# Fitting an antibody Fv to the RecR Toprim domain

How do you cover a surface where greasy and charged side chains sit close together? The Toprim domain of Levilactobacillus brevis recombination protein RecR presents helices that mix isoleucine, leucine and tyrosine with glutamate and arginine. A binder has to bury the first group without stranding the second.

Target: THVLVVEQPKDIMVMEKMKEYHGLYHVLHGVMSPIEGKGPEDLNIASLINRLQQNPNIKEVIIATNATPEGEATAMYLSRLIKPAGIKVTRLAHGLS

Starting Fv: VH: EVQLLESGGGLVQPGGSLRLSCAASGFSFDILGMSWVRQAPGKGLEWVSAIILRGGNTYYADSVKGRFTISRDNSKNTLYLQMNSLRAEDTAVYYCAKRYLTRRYWGQGTLVTVSS VL: DIQMTQSPSSLSASVGDRVTITCRASQSISFGFNWYQQKPGKAPKLLIYAASRLHSGVPSRFSGSGSGTDFTLTISSLQPEDFATYYCQQDDEYPPLTFGQGTKVEIK

Co-folded model of the target and the binder:
Amino acid sequence: THVLVVEQPKDIMVMEKMKEYHGLYHVLHGVMSPIEGKGPEDLNIASLINRLQQNPNIKEVIIATNATPEGEATAMYLSRLIKPAGIKVTRLAHGLS
Amino acid sequence: EVQLLESGGGLVQPGGSLRLSCAASGFSFDILGMSWVRQAPGKGLEWVSAIILRGGNTYYADSVKGRFTISRDNSKNTLYLQMNSLRAEDTAVYYCAKRYLTRRYWGQGTLVTVSS
Amino acid sequence: DIQMTQSPSSLSASVGDRVTITCRASQSISFGFNWYQQKPGKAPKLLIYAASRLHSGVPSRFSGSGSGTDFTLTISSLQPEDFATYYCQQDDEYPPLTFGQGTKVEIK
Repeated sequence: THVLVVEQPKDIMVMEKMKEYHGLYHVLHGVMSPIEGKGPEDLNIASLINRLQQNPNIKEVIIATNATPEGEATAMYLSRLIKPAGIKVTRLAHGLS
Repeated sequence: EVQLLESGGGLVQPGGSLRLSCAASGFSFDILGMSWVRQAPGKGLEWVSAIILRGGNTYYADSVKGRFTISRDNSKNTLYLQMNSLRAEDTAVYYCAKRYLTRRYWGQGTLVTVSS
Repeated sequence: DIQMTQSPSSLSASVGDRVTITCRASQSISFGFNWYQQKPGKAPKLLIYAASRLHSGVPSRFSGSGSGTDFTLTISSLQPEDFATYYCQQDDEYPPLTFGQGTKVEIK
């Protein structure tokens, strides 16, 4: 089973229109931003961690944050956070934008 | 409140074995894992081992591979470090450590002395 | 693995001095960069997390700055209780946790 991680709820609609993804979604409701003072605790990352913990059938996390400095930083953080748990982490080719 | 309490340290001869325990409270084990970190007298901090996910992924520093085994018992909420074939250079205070997003937690440490 | 190079290895300072300690990472770090204070016989105490965020209960004279590979801990006015060894630490690429070699701050 796969989980696709997006920045905002509207990104789900973009991905659904492509009709190429058939798995679960997780919405962060933002990206990490040093300028705005937004770190991991300000996003739905704890809920992602809990979801992965409760659902051992999730074998891959696909990170689809936008191709912006903030989106790439968020993707790097999530990849480094989750990969050591033996869960496959894939970066979608520069997000949905 | 997260609390970590190490135990099981002591004096042991080279070649001997010892098992350390880290009793955890204030959280359940999670996919972000826990580590053992050690500090030899007068020296800096050195990562030793980590266990991640539900105990399926274990990692070791090269200096301890094949001699140390990290494990956990989820029902007792306790992390273990089985140390075999101990050497004098393993003498250190051993800490258990937990990270959660940006939060970091450490126990108070337990001293292991490896000496003839 | 991300190597952490900390400088200076030691320094002597007087109460009231501004103290600066630097740490360079071999690879870019996003949010898993921390500063610890350690006094003899005690466990490391978290001062700064996420490079610049002050841990609860830490006096405001401590501050952290930097991003990418270059990070700085600053003590704006050194107090007697600040004489300790300071470590930078990363867990952005984990495992392993990696630590700087430490900076011992001594009273002049």

All structures and outcomes here come from computational prediction, without experimental confirmation. HC and LC mark the binder's heavy and light chains, each numbered sequentially. The incumbent is the best design so far.

## Step 1: HC Arg54→Met

HC Arg54, in CDR-H2, rests against target Pro56. The change is predicted to hurt binding badly, so the starting design stays. The variant cannot be placed reliably on the target, which leaves no contacts to explain the loss.

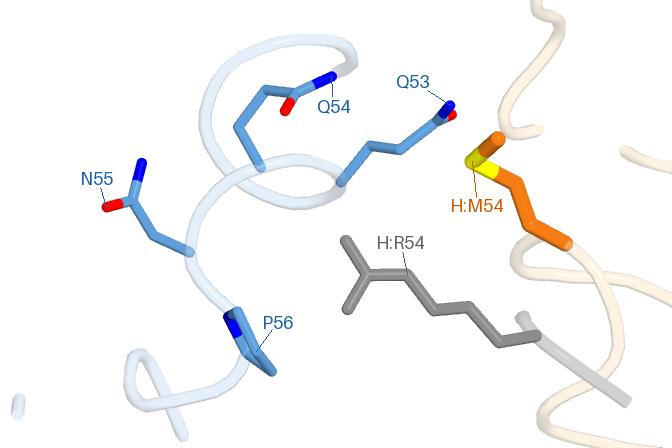
HC Arg54→Met overlaid on the earlier pose near target Gln53 and Pro56, with the old side chain gray, the new one orange and target residues blue. In every panel, a dashed line is a polar contact in that particular model; the description keeps to bonds found in a majority of the models.

## Step 2: LC Asp92→Leu

LC Asp92, in CDR-L3, forms a salt bridge with target Arg80. This looks like a wash for predicted affinity, and Asp stays. Leucine lies against target Tyr77 and Arg80, so nonpolar contact may compensate for the lost charge pair.

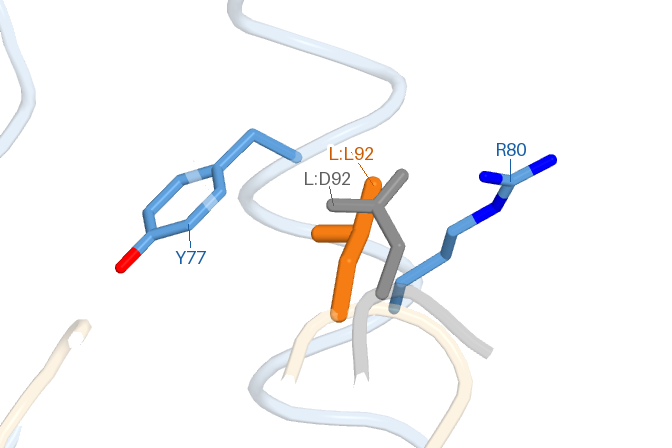
LC Asp92→Leu beside target Tyr77 and Arg80.

## Step 3: LC Ser28→Leu + LC Phe31→Tyr

In CDR-L1, Ser28 makes a backbone hydrogen bond to target Arg80, while Phe31 contacts target Met32, Gly39, Pro40 and Tyr77. The binder bearing both replacements outperforms the incumbent in the prediction and takes over.

LC Leu28 keeps the backbone bond, and LC Tyr31 keeps those ring contacts except Gly39. HC Thr102 leaves target Pro40, and LC Arg53 loses its salt bridge to target Asp42. The contacts don't explain the gain, and neither replacement can be credited alone.

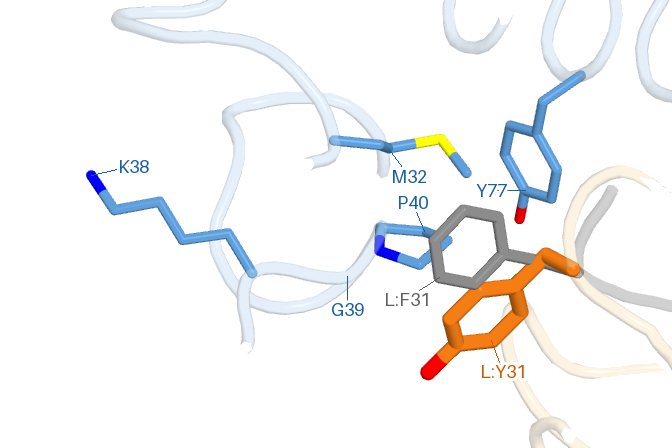
LC Phe31→Tyr among target Met32, Pro40 and Tyr77.

## Step 4: HC Asp30→Glu

HC Asp30, in CDR-H1, only grazes target Gln53. The computed call on lengthening it is unfavorable, so Asp remains.

Glu30 makes a backbone hydrogen bond to target Gln53, and the salt bridge from LC Arg53 to target Asp42 returns. However, HC Ile31 loses target Ile49 and HC Leu101 loses target Ala46. The polar gains may not repay that lost packing.

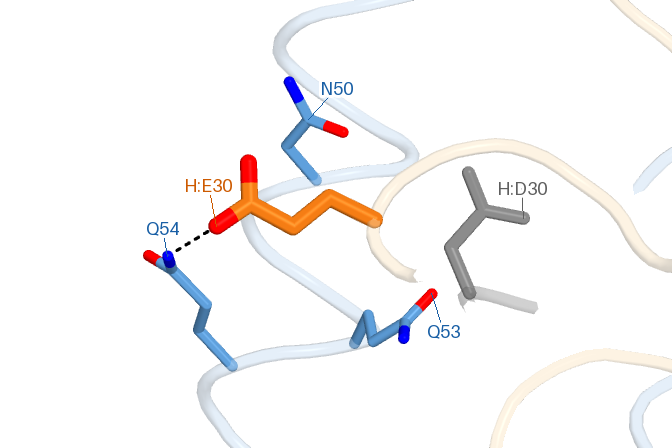
HC Asp30→Glu near target Asn50, Gln53 and Gln54, with the old binder overlaid on the new pose.

## Step 5: HC Gly55→Asn + LC Pro95→Asn

HC Gly55 has no consistent target contact, while LC Pro95 sits against target Pro84. The pair is predicted to weaken binding sharply and is dropped.

HC Asn55 merely brushes target Pro84 through Gly86, and LC Asn95 holds no lasting contact. HC Tyr59 and Ile31 lose hydrogen bonds, and HC Leu32 leaves target Ile49. Glycine and proline both shape loops, so either replacement could be responsible.

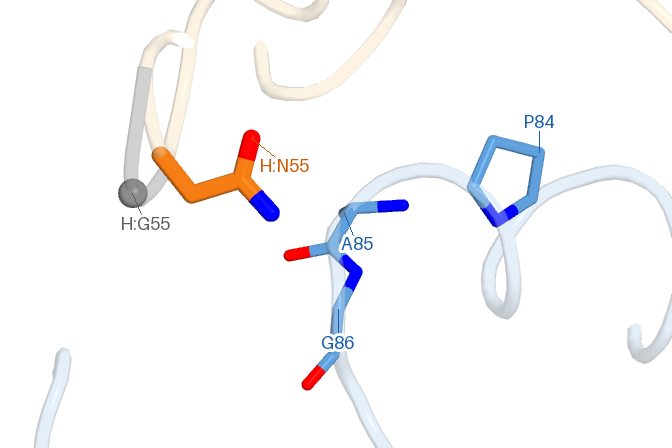
HC Gly55→Asn near target Pro84, Ala85 and Gly86.

## Step 6: HC Leu53→Gly

In the incumbent, HC Leu53 of CDR-H2 leans on target Gln53. The model signals a possible affinity gain, and the replacement is carried forward.

Glycine scarcely reaches target Ala85. HC Thr102 gains a backbone hydrogen bond to target Glu41, while HC Phe29 loses its bond to target Gln53. Removing bulk or freeing the backbone may let the heavy chain seat better.

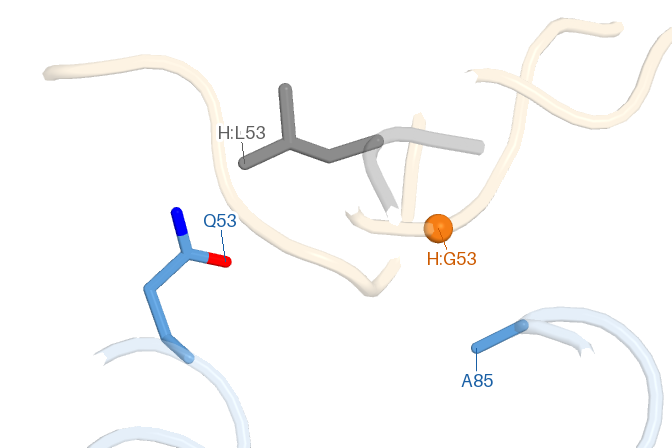
HC Leu53→Gly near target Gln53 and Ala85.

## Step 7: LC Ser30→Leu

LC Ser30, in CDR-L1, skims target Met76, Tyr77 and Arg80. The leucine variant beats the incumbent in predicted binding and replaces it.

Leu30 settles onto target Ala73, Met76 and Tyr77, a hydrophobic helix face that serine probably left underfilled. Target Glu41 also changes partners, giving up hydrogen bonds with HC Thr102 for one with LC Tyr31 and a salt bridge with LC Arg53.

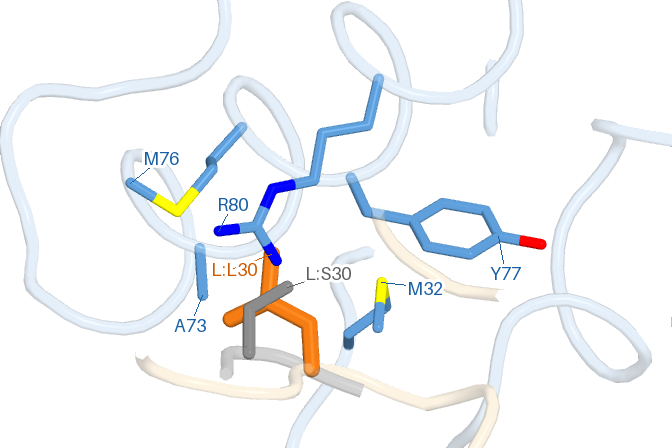
LC Ser30→Leu against target Ala73, Met76 and Tyr77.

## Step 8: HC Asp30→Thr + LC Ile29→Gln

HC Asp30 lightly touches target Gln53, as LC Ile29 does target Arg80. The predicted effect on binding is unfavorable, and neither replacement is kept.

HC Thr30 packs against target Gln53, but LC Gln29 finds no stable partner. LC Leu30 loses target Ala73 and LC Tyr31 loses target Glu41, although LC Glu93 gains a salt bridge to target Arg80. The isoleucine may support CDR-L1 from within, but the two effects cannot be separated.

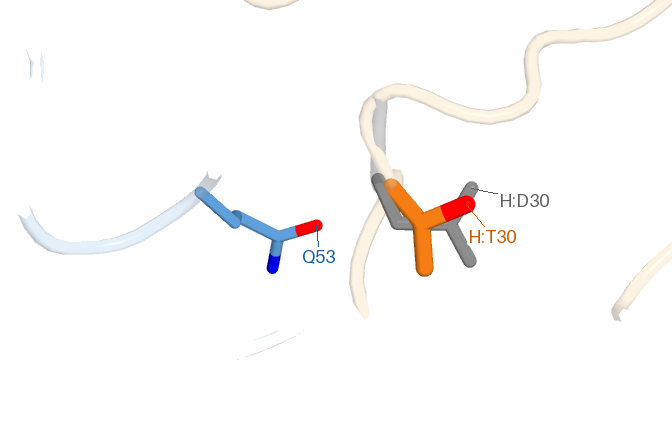
HC Asp30→Thr beside target Gln53.

## Step 9: HC Arg54→Trp

HC Arg54 now hydrogen bonds to the backbone of target Gln53 and contacts target Pro56. The change is neutral for modelled binding, so Arg stays.

Tryptophan retains both interactions and adds packing with target Gln53 and Ile87. HC Asn57 loses its hydrogen bond to the target Pro84 backbone, perhaps cancelling the benefit.

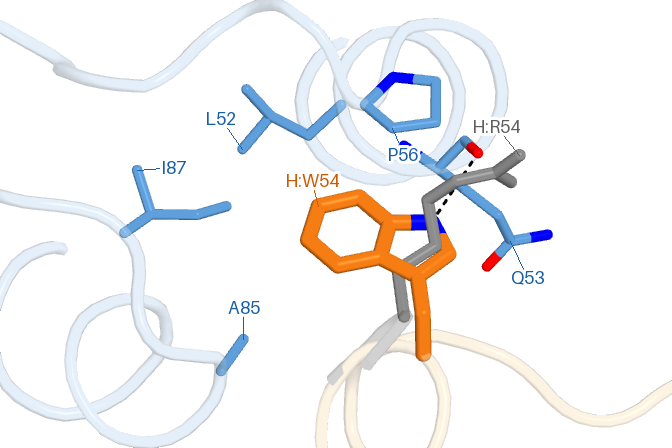
HC Arg54→Trp near target Gln53, Pro56 and Ile87.

## Step 10: HC Leu101→Ile

HC Leu101, in CDR-H3, contacts target Ala46. The prediction suggests little effect on affinity, and Leu is retained. Isoleucine reaches target Pro40 and Ile45 as well as Ala46, so either branched hydrophobe seems adequate here.

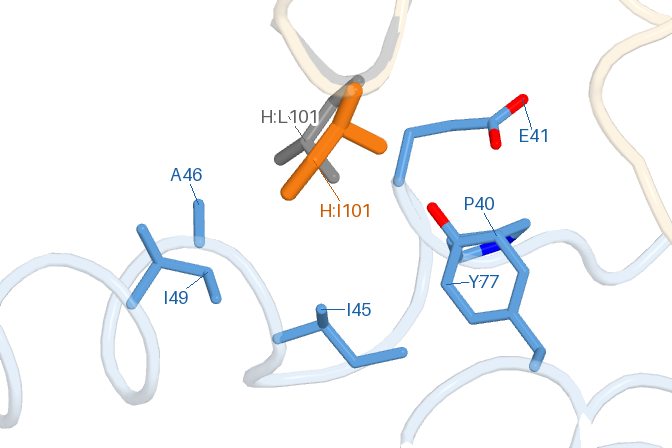
HC Leu101→Ile near target Pro40, Ile45 and Ala46.

## Step 11: HC Ile31→Asp

HC Ile31, in CDR-H1, nestles against target Ile49, Leu52 and Gln53, and its backbone hydrogen bonds to that glutamine. The aspartate variant underperforms the incumbent in predicted binding and is discarded.

Asp31 keeps only the Gln53 packing, though HC Phe29 regains its backbone bond there. A carboxylate is costly to strip of water and is probably a poor match for this aliphatic patch.

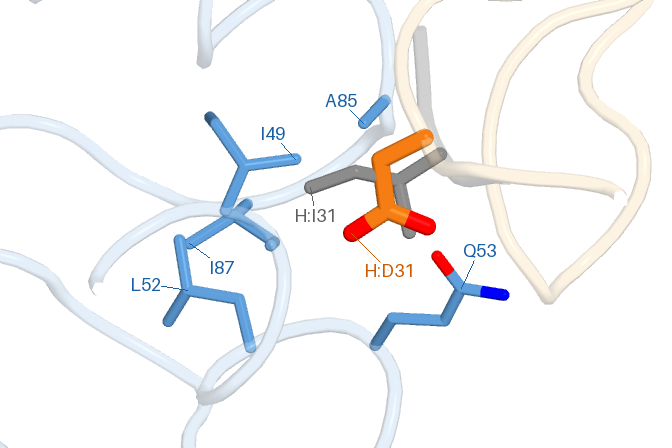
HC Ile31→Asp facing target Ile49, Leu52 and Gln53.

## Step 12: HC Arg54→Val

This replacement shortens the arginine that reaches target Pro56 and the Gln53 backbone. The computed verdict is neutral, leaving the incumbent in place.

Valine touches only target Gln53, and LC Tyr31 loses its packing on target Glu41. The arginine's hydrogen bond appears dispensable in this design.

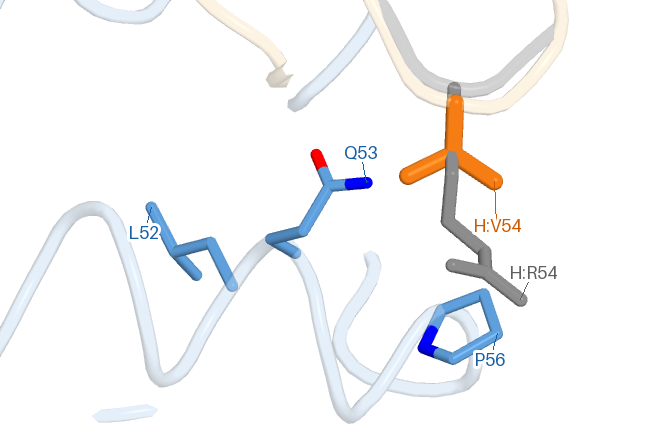
HC Arg54→Val near target Leu52, Gln53 and Pro56.

## Step 13: HC Arg54→Lys

Here the arginine contacting target Gln53 and Pro56 becomes another cation. Predicted binding is about unchanged, and Arg stays.

Lysine keeps the hydrogen bond but loses Pro56. Since Trp, Val and Lys are all tolerated, neither charge nor size seems critical now. Methionine was tried in the starting design, so its failure may depend on that background.

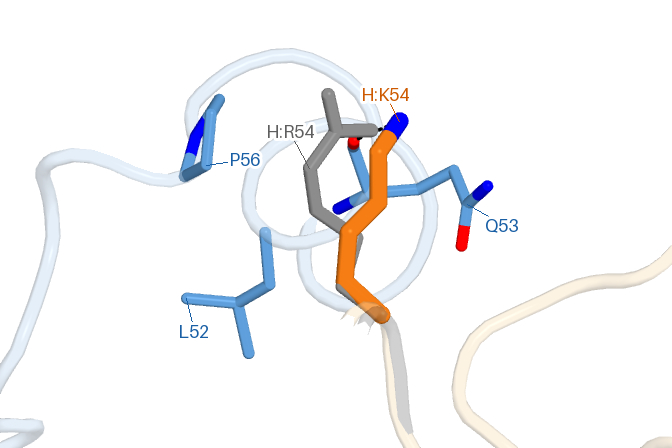
HC Arg54→Lys near target Leu52, Gln53 and Pro56.

## Step 14: HC Gly53→Gln + LC Tyr31→Gln

HC Gly53 just grazes target Ala85, while LC Tyr31 contacts target Pro40, Glu41 and Tyr77 and hydrogen bonds to the glutamate. The model flags a possible affinity loss, so the pair is set aside.

HC Gln53 packs against target Ala85, and LC Gln31 touches target Met32, Pro40 and Tyr77. Target Glu41 loses both light-chain partners while regaining a bond to HC Thr102, and LC Leu30 leaves target Ala73. Losing the ring, restoring bulk at HC 53, or both could account for the result.

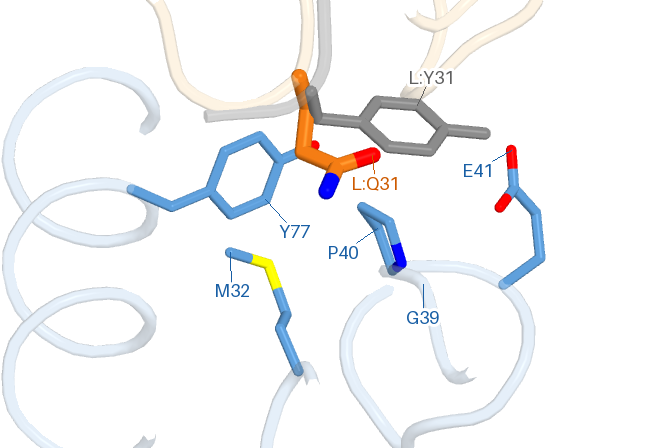
LC Tyr31→Gln near target Pro40, Glu41 and Tyr77.

## Step 15: LC Tyr94→Phe

LC Tyr94, in CDR-L3, has only glancing contact with target Arg80 and Pro84. The variant performs like the incumbent in the prediction, and Tyr remains. Phenylalanine is equally peripheral, suggesting the hydroxyl contributes little.

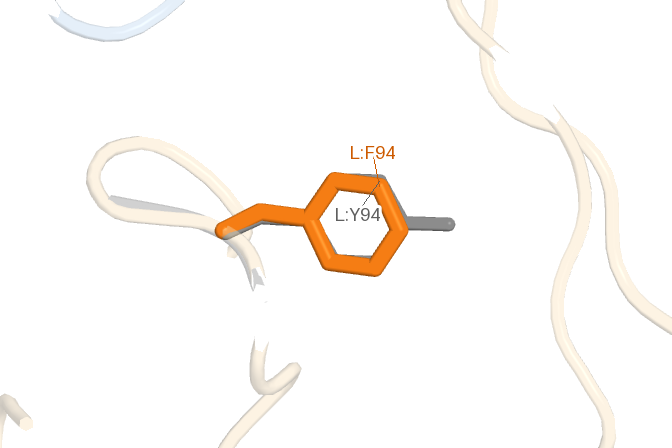
LC Tyr94→Phe, with no target residue close enough to draw.

## The resulting design

The best design comes from step 7 and carries HC Leu53→Gly + LC Ser28→Leu + LC Ser30→Leu + LC Phe31→Tyr. It is predicted to bind far better than the start, with a confidently modelled interface.

Final Fv: VH: EVQLLESGGGLVQPGGSLRLSCAASGFSFDILGMSWVRQAPGKGLEWVSAIIGRGGNTYYADSVKGRFTISRDNSKNTLYLQMNSLRAEDTAVYYCAKRYLTRRYWGQGTLVTVSS VL: DIQMTQSPSSLSASVGDRVTITCRASQLILYGFNWYQQKPGKAPKLLIYAASRLHSGVPSRFSGSGSGTDFTLTISSLQPEDFATYYCQQDDEYPPLTFGQGTKVEIK

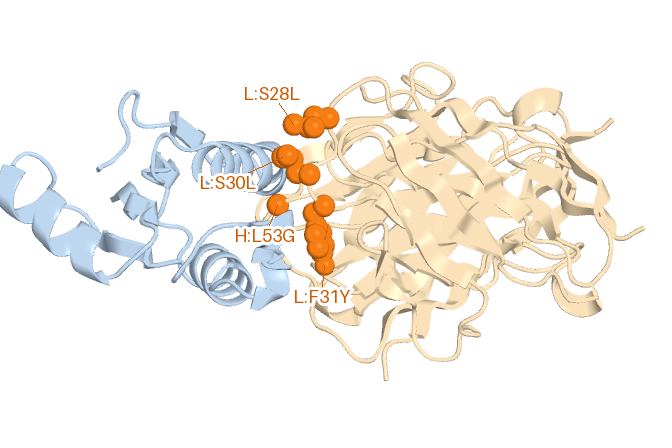
The final complex, with the target pale blue, the binder pale orange and side chains that differ from the start as orange spheres.

## What this target wants

The predictions favor aliphatic side chains on two helix faces: HC Ile31 against target Ile49 and Leu52, supported by HC Leu32, and LC Leu30 against target Ala73, Met76 and Tyr77. HC Ile52, HC Tyr59 and LC Pro95 cover target Pro84. Glycine is preferred over leucine at HC 53.

At the polar edge, the favored design pairs LC Tyr31 and LC Arg53 with target Glu41, although the tyrosine was never tested alone. There is latitude at LC 92 (Asp or Leu), LC 94 (Tyr or Phe), HC 101 (Leu or Ile) and, in the final background, HC 54.

The predictions argue against Asp at HC 31 and Glu at HC 30. Be wary too of Met at HC 54 and the paired polar replacements of steps 5, 8 and 14. New polar contacts generally fail to improve modelled binding when packing on the hydrophobic helix faces is lost.